The target is a PqqD family chaperone from lasso peptide biosynthesis, a small protein of a family that binds the leader segment of precursor peptides. The sequence used here may be one domain of it.

Target sequence: MLKPSPHVVLTKSQDAAVLLDKRSGSYYRLNPLAVAVYEGLAAGTSQEAVVEELQARFPDARERIEGDVARLIASLRSARLLADA

The binder is a nanobody, a single antibody domain that meets its target mainly through three loops, CDR1, CDR2 and CDR3. Residues are numbered sequentially along each chain as shown.

Starting nanobody: DVQLVESGGGSVQAGGSLRLSCAASGRTSSIFAMAWFRQAPGKEREFVVAILRDTGDASYADSVKGRFTISVDNAKDTVYLQMNSLKPEDTAVYYCAAIYFDDGDPFSYKYWGLGTQVTVSS

Here is the predicted structure of the unmutated complex.
């Protein structure tokens, strides 16, 4: 089960949603898909359930969403912004 | 480009307080966030706190949360760091840093001050 890393906080400016890594001080910009995925995982929703919720909300993108979410999650894990529970 | 100048450092006994300032000049309108870092002798530089200029939303390293408070005065392009309940392990050179809003990922601190020394004796 994936969850946000404990040293990472989500914050929102007027112009952007960003993650702050409190160990490095680095900010990472999140697009709207990334915010939805991150917030779902932070709330305890599984990756599979996040994908299903997004597929229901955006039926025109249904076939691409699983791949897009998987790539996003891989990037967030590589940057140590997500961790296994 | 932006220049950052820290002030307010000094020596204080444990339990005391200091207030640091970081004044920004130059192209300050592009600053997205400002932060404080510190570096003790023989240690790597560590994050202390960052603040978003537009909302004032601040995030603190766990080691200083509850003791340090950051604020921003956007009219003066200055951030302040109020340091209370100081401990000897807070002894370090404190650096102000800034991030422009840019296309980079991750955003990187490209502008740094020269630092101000804080010494906390027991």
């Amino acid at each position: 089960m994936l969850k946000p890393s404990p040293h990472v906080v989500l914050t929102k400016s007027q112009d952007a949603a960003v993650l702050l890594d409190k160990r490095s001080g680095s900010y990472y910009r999140l697009n709207p898909l990334a915010v939805a995925v991150y917030e779902g995982l932070a709330a305890g929703t599984s990756q599979e359930a996040v994908v299903e919720e997004l597929q229901a909300r955006f039926p025109d993108a249904r076939e691409r969403i699983e791949g897009d979410v998987a790539r996003l999650i891989a990037s967030l894990r590589s940057a140590r912004l997500l961790a296994d529970a | 480009d932006v220049q950052l100048v820290e002030s307010g450092g000094g020596s204080v006994q444990a339990g005391g307080s200091l207030r640091l300032s970081c004044a920004a000049s130059g192209r300050t309108s592009s600053i997205f966030a400002m932060a404080w870092f510190r570096q003790a002798p023989g240690k790597e530089r560590e994050f202390v706190v960052a603040i978003l200029r537009d909302t004032g939303d601040a995030s603190y390293a766990d080691s200083v949360k509850g003791r340090f408070t950051i604020s921003v005065d956007n009219a003066k392009d200055t951030v302040y760091l109020q340091m209370n309940s100081l401990k000897p392990e807070d002894t370090a050179v404190y650096y102000c840093a800034a991030i422009y809003f840019d296309d980079g990922d991750p955003f990187s601190y490209k502008y740094w001050g020269l630092g101000t020394q804080v010494t906390v004796s027991s």

The site in view on the target combines a strand region (V9, T11, K12, V18, L20 and G25 to L30), a polar loop around S13, Q14 and D15, and a helical patch formed by S75, L76 and A79. It therefore offers greasy, aromatic, polar and positively charged surfaces close together. The starting nanobody sits loosely here: in its modelled complex, CDR3 residue F107 only grazes target R29, and CDR2 residues L52 and D57 make no lasting contact. Every structure and every effect on binding described below is computed, not measured at the bench, and whether any of these designs really binds is unknown.

Each step is compared with the working design, the best version so far by prediction.

### Step 1: F107W

The F107W change is predicted to hurt binding badly, so the starting nanobody remains the working design. Position 107 lies in CDR3, where the phenylalanine touches target R29 only lightly. Tryptophan keeps the aromatic character and adds bulk, but the model does not place it reliably against the target. The extra size may be hard to accommodate here, though without a dependable pose the contacts cannot confirm this.

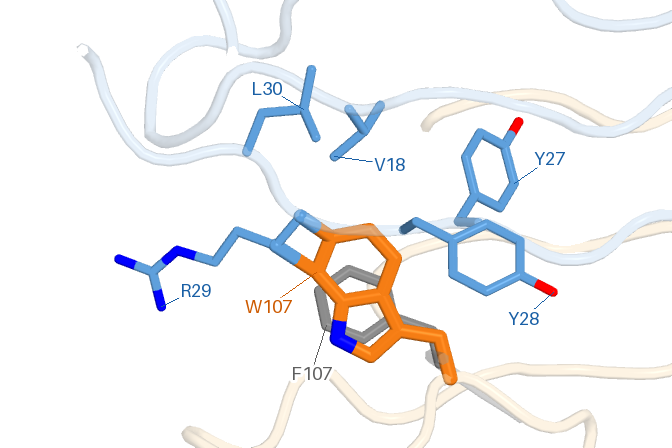
Close-up of F107W, with the old side chain in gray, the new one in orange and target residues V18, Y27, Y28, R29 and L30 in blue. Here and below, any dashes link polar atoms that lie close in one sampled model; only those that persist from model to model count as bonds in the text.

### Step 2: L52G and D57N

Here is what L52G with D57N is predicted to do to this binder: it lowers affinity by a large margin. The working design is unchanged. Both positions are in CDR2, and neither original side chain holds a lasting contact with the target. The replacements have no trustworthy placement either. Glycine removes the whole leucine side chain, while asparagine removes the negative charge of D57. The contacts do not explain the loss, and the two replacements cannot be judged separately.

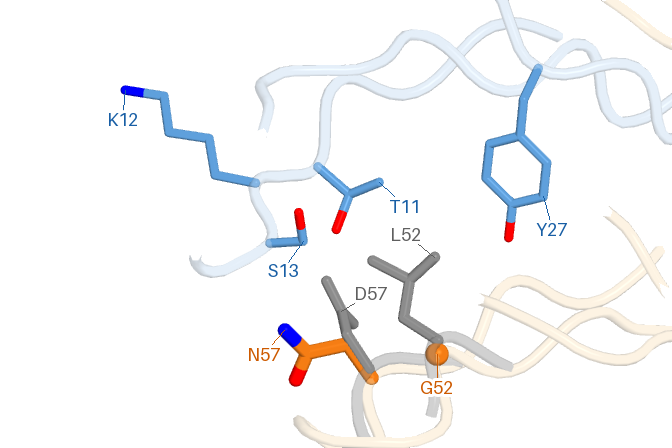
Close-up of L52G and D57N, laid onto the earlier design's pose, near target residues T11, K12, S13 and Y27.

### Step 3: F101E

Adding F101E to the binder should make binding tighter, according to the prediction, and the gain is a plain one. The replacement is carried forward into the working design. F101, in CDR3, has no lasting target contact at the outset. The new E101 lies near target D15, and two negative charges side by side are not favorable in themselves. The whole pose shifts, however. Framework residue F47 now rests on target S24, while CDR2 residues D54 and S59 reach Q14 and L20. The benefit more likely comes from this resettling than from the glutamate's own contact.

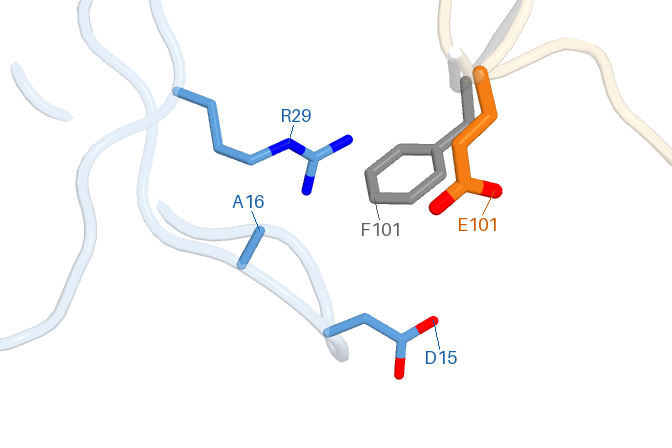
Close-up of F101E near target residues D15, A16 and R29.

### Step 4: F107K

The F107K variant's affinity probably sinks far below that of the working design, which stays as it is. In the shifted pose, F107 has more to do than before: its backbone hydrogen-bonds with the backbone of target Y27, and its ring lies against Y27 and R29. Lysine replaces the ring with a flexible, positively charged chain, and its modelled position is unreliable. One plausible reason for the loss is that a positive charge is a poor neighbor for R29.

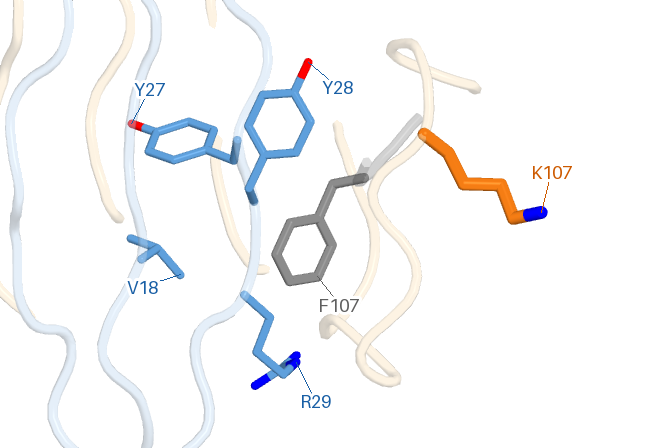
Close-up of F107K, laid onto the earlier design's pose, near target residues V18, Y27, Y28 and R29.

### Step 5: T55L

By prediction, T55L appears to compromise binding, and the working design keeps its threonine. Residue 55 is in CDR2 and rests on target S13 both before and after the replacement. The differences lie around it. CDR1 residue F32 loses its contacts with S13 and Y27, and D54 comes away from S13, while D57 gains a contact with T11. Leucine is larger and greasier than threonine, so it may disturb its neighbors without gaining much from a small polar serine.

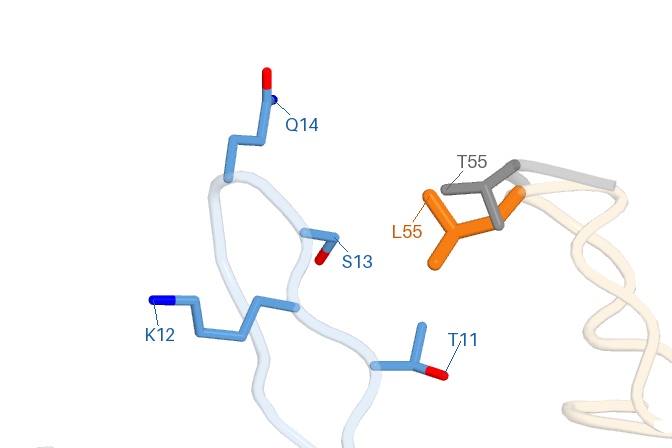
Close-up of T55L near target residues T11, K12, S13 and Q14.

### Step 6: P106W and F107K

The P106W and F107K change is predicted to hurt binding, and the working design is retained. Both residues are in CDR3. P106 lies on target Y28. W106 keeps that contact and extends to L72 and L76, a greasy surface that suits a large aromatic ring. K107 preserves the backbone hydrogen bond with Y27 but gives up the side-chain contacts with Y27 and R29. The loss of the phenylalanine's contacts may outweigh what the tryptophan adds, although the pair is not separated here.

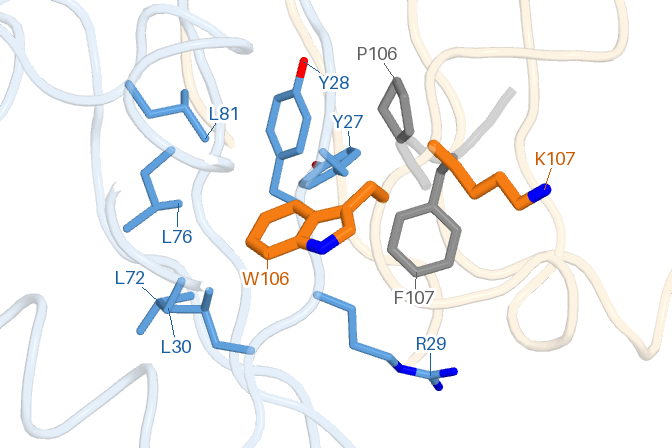
Close-up of P106W and F107K near target residues Y27, Y28, R29, L30, L72, L76 and L81.

### Step 7: D54Q and F107Q

Here is what D54Q with F107Q is predicted to do to this binder: it lowers affinity severely. Neither replacement is kept. In CDR2, D54 touches target S13 and Q14, and its side chain hydrogen-bonds to the backbone of Q14. Q54 holds none of this. In CDR3, Q107 keeps the backbone bond and the contact with Y27 but leaves R29. Elsewhere, F32 loses S13, D57 loses its hydrogen bond to T11, and F47 trades S24 for L20. The weakened hold of CDR2 on the polar loop probably contributes, but the share of each replacement is unknown.

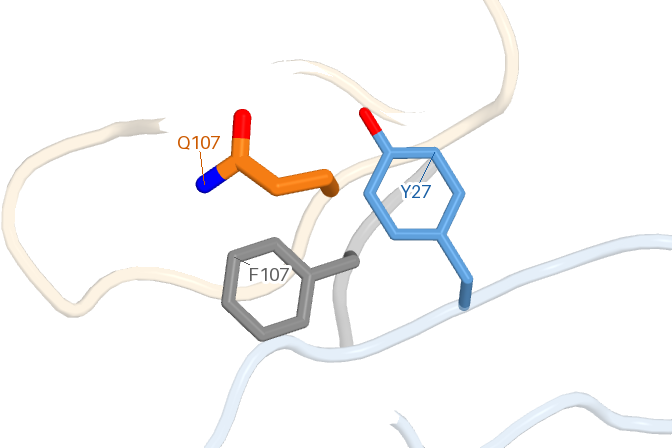
Close-up of F107Q, with the old binder laid onto the new pose, near target residue Y27.

### Step 8: I51Q, T55A and P106L

Adding I51Q, T55A and P106L to the binder should make binding much weaker, by prediction, so the working design stands. Q51, in CDR2, brushes target Y27 as lightly as I51 does, and L106, in CDR3, stays on Y28 like the proline before it. A55 has only a faint contact with S13, as expected of a smaller side chain. D105 gains a backbone-to-backbone hydrogen bond with R29, but F32 loses S13 and Y27, and D54 loses S13. The lost contacts fit a weaker interface without showing which replacement starts the damage.

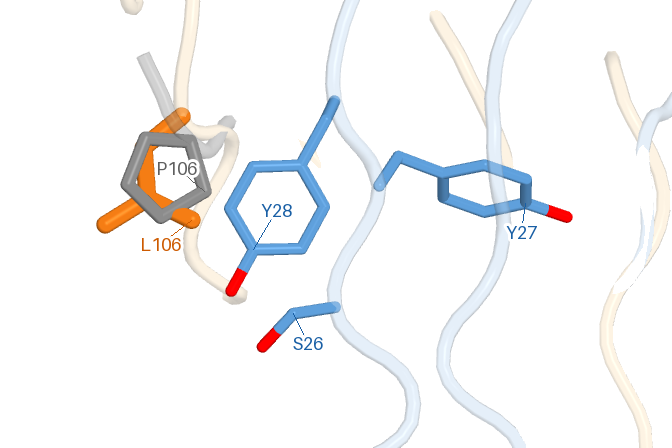
Close-up of P106L near target residues S26, Y27 and Y28.

### Step 9: T55I, F107I and Y109H

The affinity of the variant with T55I, F107I and Y109H probably sinks far below that of the working design, which is left unaltered. All three original residues are engaged: T55 with target S13, F107 with Y27 and R29, and Y109, also in CDR3, with G25, where its side chain hydrogen-bonds to the backbone. None of the new side chains is placed dependably. Isoleucine at 107 is greasy but not aromatic, which may matter beside Y27. The combination does not allow blame to be assigned.

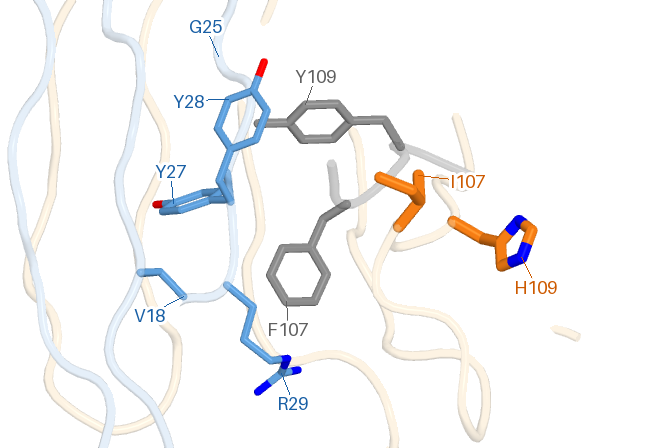
Close-up of F107I and Y109H, laid onto the earlier design's pose, near target residues V18, G25, Y27, Y28 and R29.

### Step 10: L52N, D105N and F107Y

By prediction, L52N, D105N and F107Y together appear to compromise binding heavily, and the working design does not change. Since the pose shift, L52 lies against target S13 and Y27. D105 makes slight contact with Y28 and R29, and F107 retains its place on Y27 and R29. The model gives no reliable position for any of the three newcomers. Replacing leucine with polar asparagine probably weakens the greasy contact with Y27, but the separate effects remain unresolved.

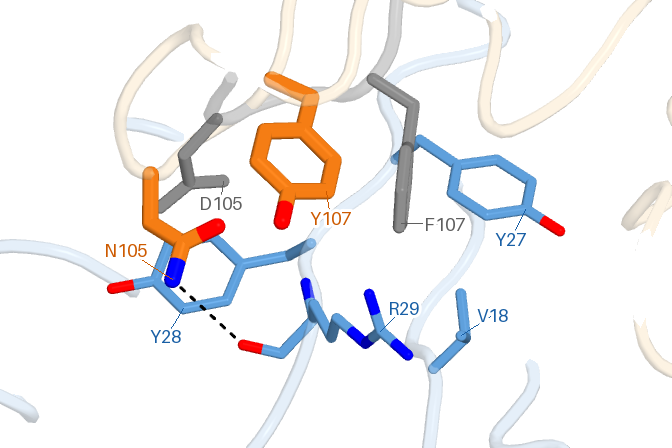
Close-up of D105N and F107Y near target residues V18, Y27, Y28 and R29.

### Step 11: T55I, P106D and Y109H

The T55I, P106D and Y109H change is predicted to hurt binding greatly, and the working design persists. The contacts at stake are those of T55 with target S13, P106 with Y28, and Y109 with G25. Again, the replacements have no dependable placement. Aspartate is small and charged, so it is probably a poor substitute for proline against the aromatic face of Y28. That is only one possible contribution among three.

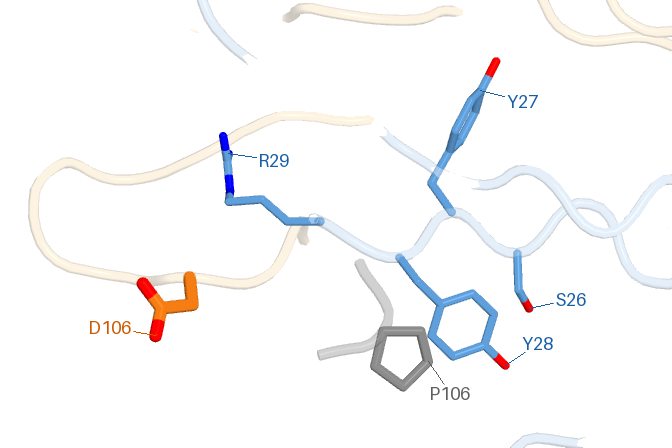
Close-up of P106D, laid onto the earlier design's pose, near target residues S26, Y27, Y28 and R29.

### Step 12: L52Y and D54E

Here is what L52Y with D54E is predicted to do to this binder: it lowers affinity sharply. The working design keeps L52 and D54. These CDR2 residues hold target S13, with L52 also on Y27 and D54 bonded to the backbone of Q14. Both replacements are larger, and D54E even preserves the charge, yet neither side chain settles in a reliable position. Limited room may be the reason, but the model does not show it directly.

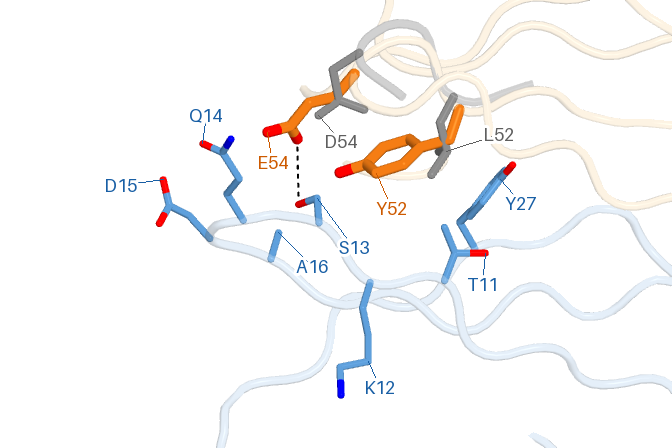
Close-up of L52Y and D54E near target residues T11, K12, S13, Q14, D15, A16 and Y27.

### Step 13: E101F, P106W and Y109K

Adding E101F, P106W and Y109K to the binder should make binding much tighter, by prediction. All three replacements enter the working design. F101 returns to its original identity, but in this pose it lies on target Y27 and R29, where E101 was near D15. W106 covers Y28, L30, S75, L76, A79 and L81, and its backbone hydrogen-bonds with that of R29. K109 gives up the tyrosine's contacts with G25.

There are further exchanges. F37 reaches S24 and G25, and the backbone of Y60 bonds to K22, while F47 leaves S24, S59 leaves L20, and F107 loses its backbone bond with Y27. The broad, greasy contact of the tryptophan is a likely contributor, but the gain belongs to the set.

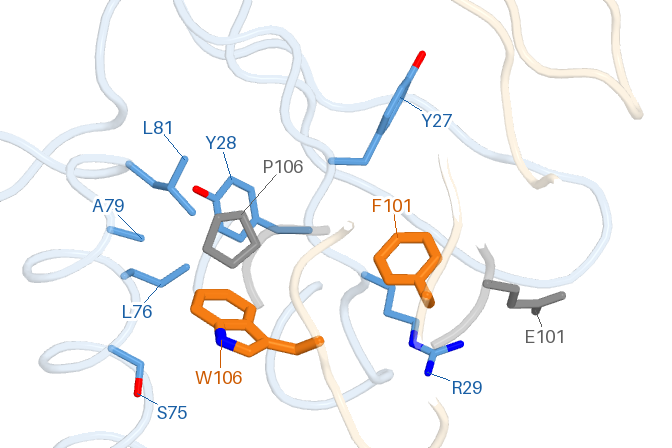
Close-up of E101F and P106W, with the old binder laid onto the new pose, near target residues Y27, Y28, R29, S75, L76, A79 and L81.

### Step 14: S59V and F107K

The affinity of the variant with S59V and F107K probably rises above that of the working design, by a plain margin, and both replacements are adopted. In CDR2, S59 only skims target V9 and L20, whereas V59 sits firmly on both and on K22. In CDR3, K107 keeps the contact with Y28 that F107 has in this pose. The backbone bond from Y60 to K22 is lost. Valine suits the greasy surface of V9 and L20 better than serine does, which may explain the gain, though the lysine's effect is not isolated.

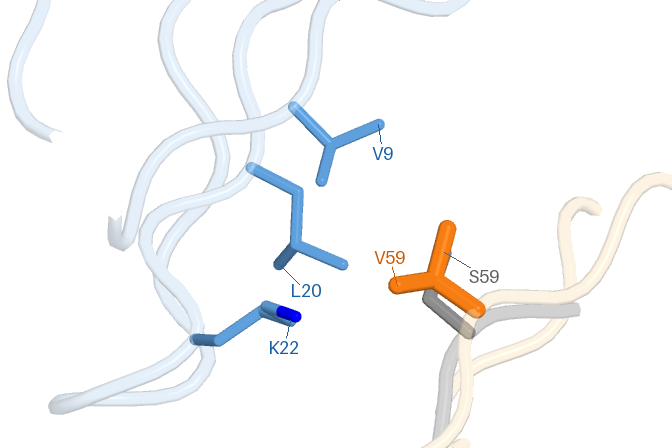
Close-up of S59V near target residues V9, L20 and K22.

### Step 15: D57V

By prediction, D57V appears to be neutral, and the working design keeps D57. This CDR2 aspartate lightly touches target T11 and K12. Valine makes a fuller contact with T11 but no longer meets K12. The better greasy contact may be offset by the loss of a negative charge near a lysine.

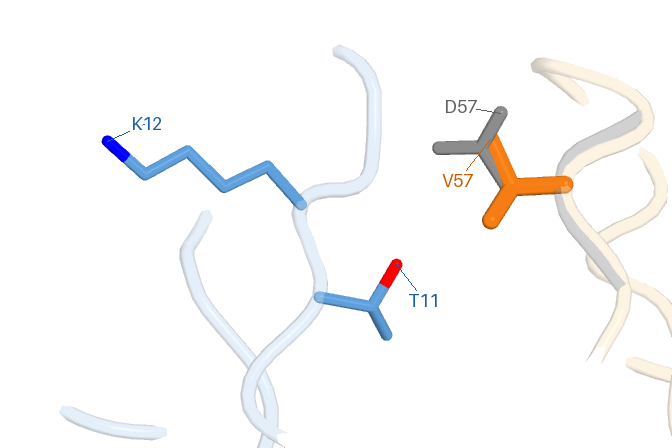
Close-up of D57V near target residues T11 and K12.

### Step 16: S108Y

The S108Y change is predicted to hurt binding badly, so S108 stays in the working design. This CDR3 serine lies on target Y27, bonding to its backbone through both its side chain and its own backbone. Y108 retains the backbone-to-backbone bond and the contact with Y27, and adds contact and a hydrogen bond with S26. Around it, however, K110 loses its bond to the backbone of S24 and its contact with G25, and the backbone of D54 loses its bond to Q14. The bulk of tyrosine probably displaces more than it brings.

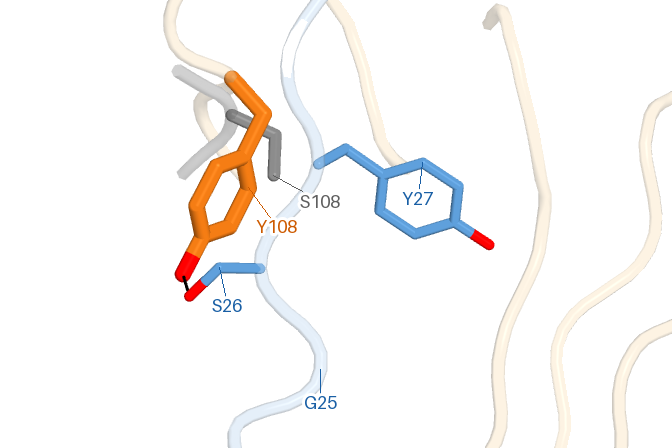
Close-up of S108Y near target residues G25, S26 and Y27.

### Step 17: F101K and K107L

Here is what F101K with K107L is predicted to do to this binder: it lowers affinity drastically. The working design is not altered. F101 lies on target Y27 and R29, and K107 on Y28; neither replacement has a dependable position. Putting a positive charge at 101, near R29, is a likely fault, but the pair leaves the role of L107 open.

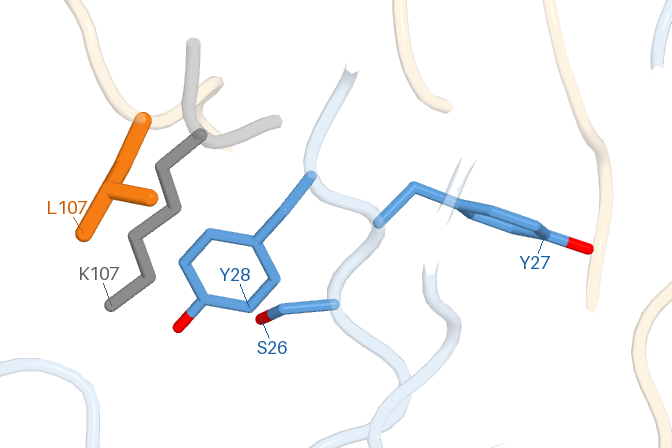
Close-up of K107L, laid onto the earlier design's pose, near target residues S26, Y27 and Y28.

### The final design and what the target favors

The best design overall is the one that emerges from step 14. It differs from the starting nanobody by S59V, P106W, F107K and Y109K, and its affinity is predicted to be far higher.

Final nanobody: DVQLVESGGGSVQAGGSLRLSCAASGRTSSIFAMAWFRQAPGKEREFVVAILRDTGDAVYADSVKGRFTISVDNAKDTVYLQMNSLKPEDTAVYYCAAIYFDDGDWKSKKYWGLGTQVTVSS

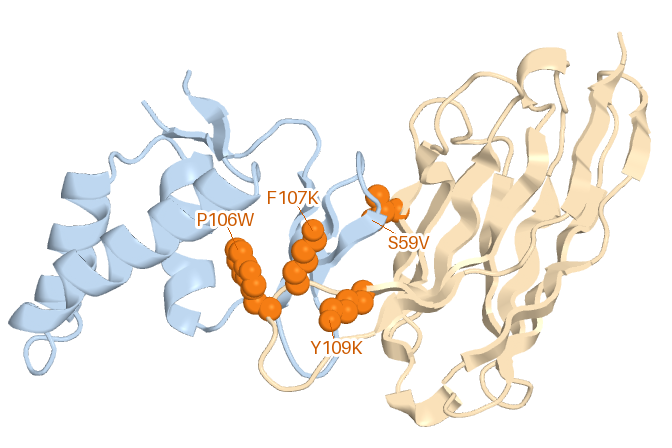
The whole final complex, with the target in pale blue, the binder in pale orange and the side chains that differ from the start as orange spheres.

The predictions favor a binder that covers the greasy and aromatic surface with well-fitted side chains and holds the polar edges with small or charged ones. In CDR3, W106 carries the broadest contact, reaching from target Y28 and L30 to the helical patch. Its value depends on context, since P106W is part of a losing pair in step 6 and a winning set in step 13. Leucine and aspartate at 106 appear only in losing combinations. An aromatic residue at 101 suits Y27 and R29 in the final pose, although glutamate helps in the earlier one; lysine there is best avoided.

Position 107 also depends on its surroundings. Lysine fails alone in the early pose but is accepted beside W106 and F101, where it meets Y28. Position 108 favors a small side chain, and S108 bonds well to the backbone of Y27. Nearby, K110 reaches S24, G25 and S26.

In CDR2, the predictions favor keeping L52 against S13 and Y27, D54 at S13 and Q14, and T55 on S13. Every replacement tried at these positions loses, though only T55L is tested alone. A compact greasy residue at 59 matches V9 and L20, while position 57 tolerates either aspartate or valine. D62, which is never varied, forms a salt bridge with target K22 and is a sensible residue to keep. Above all, the predictions warn against adding bulk where neighbors are already well placed, and against bringing positive charge up to R29.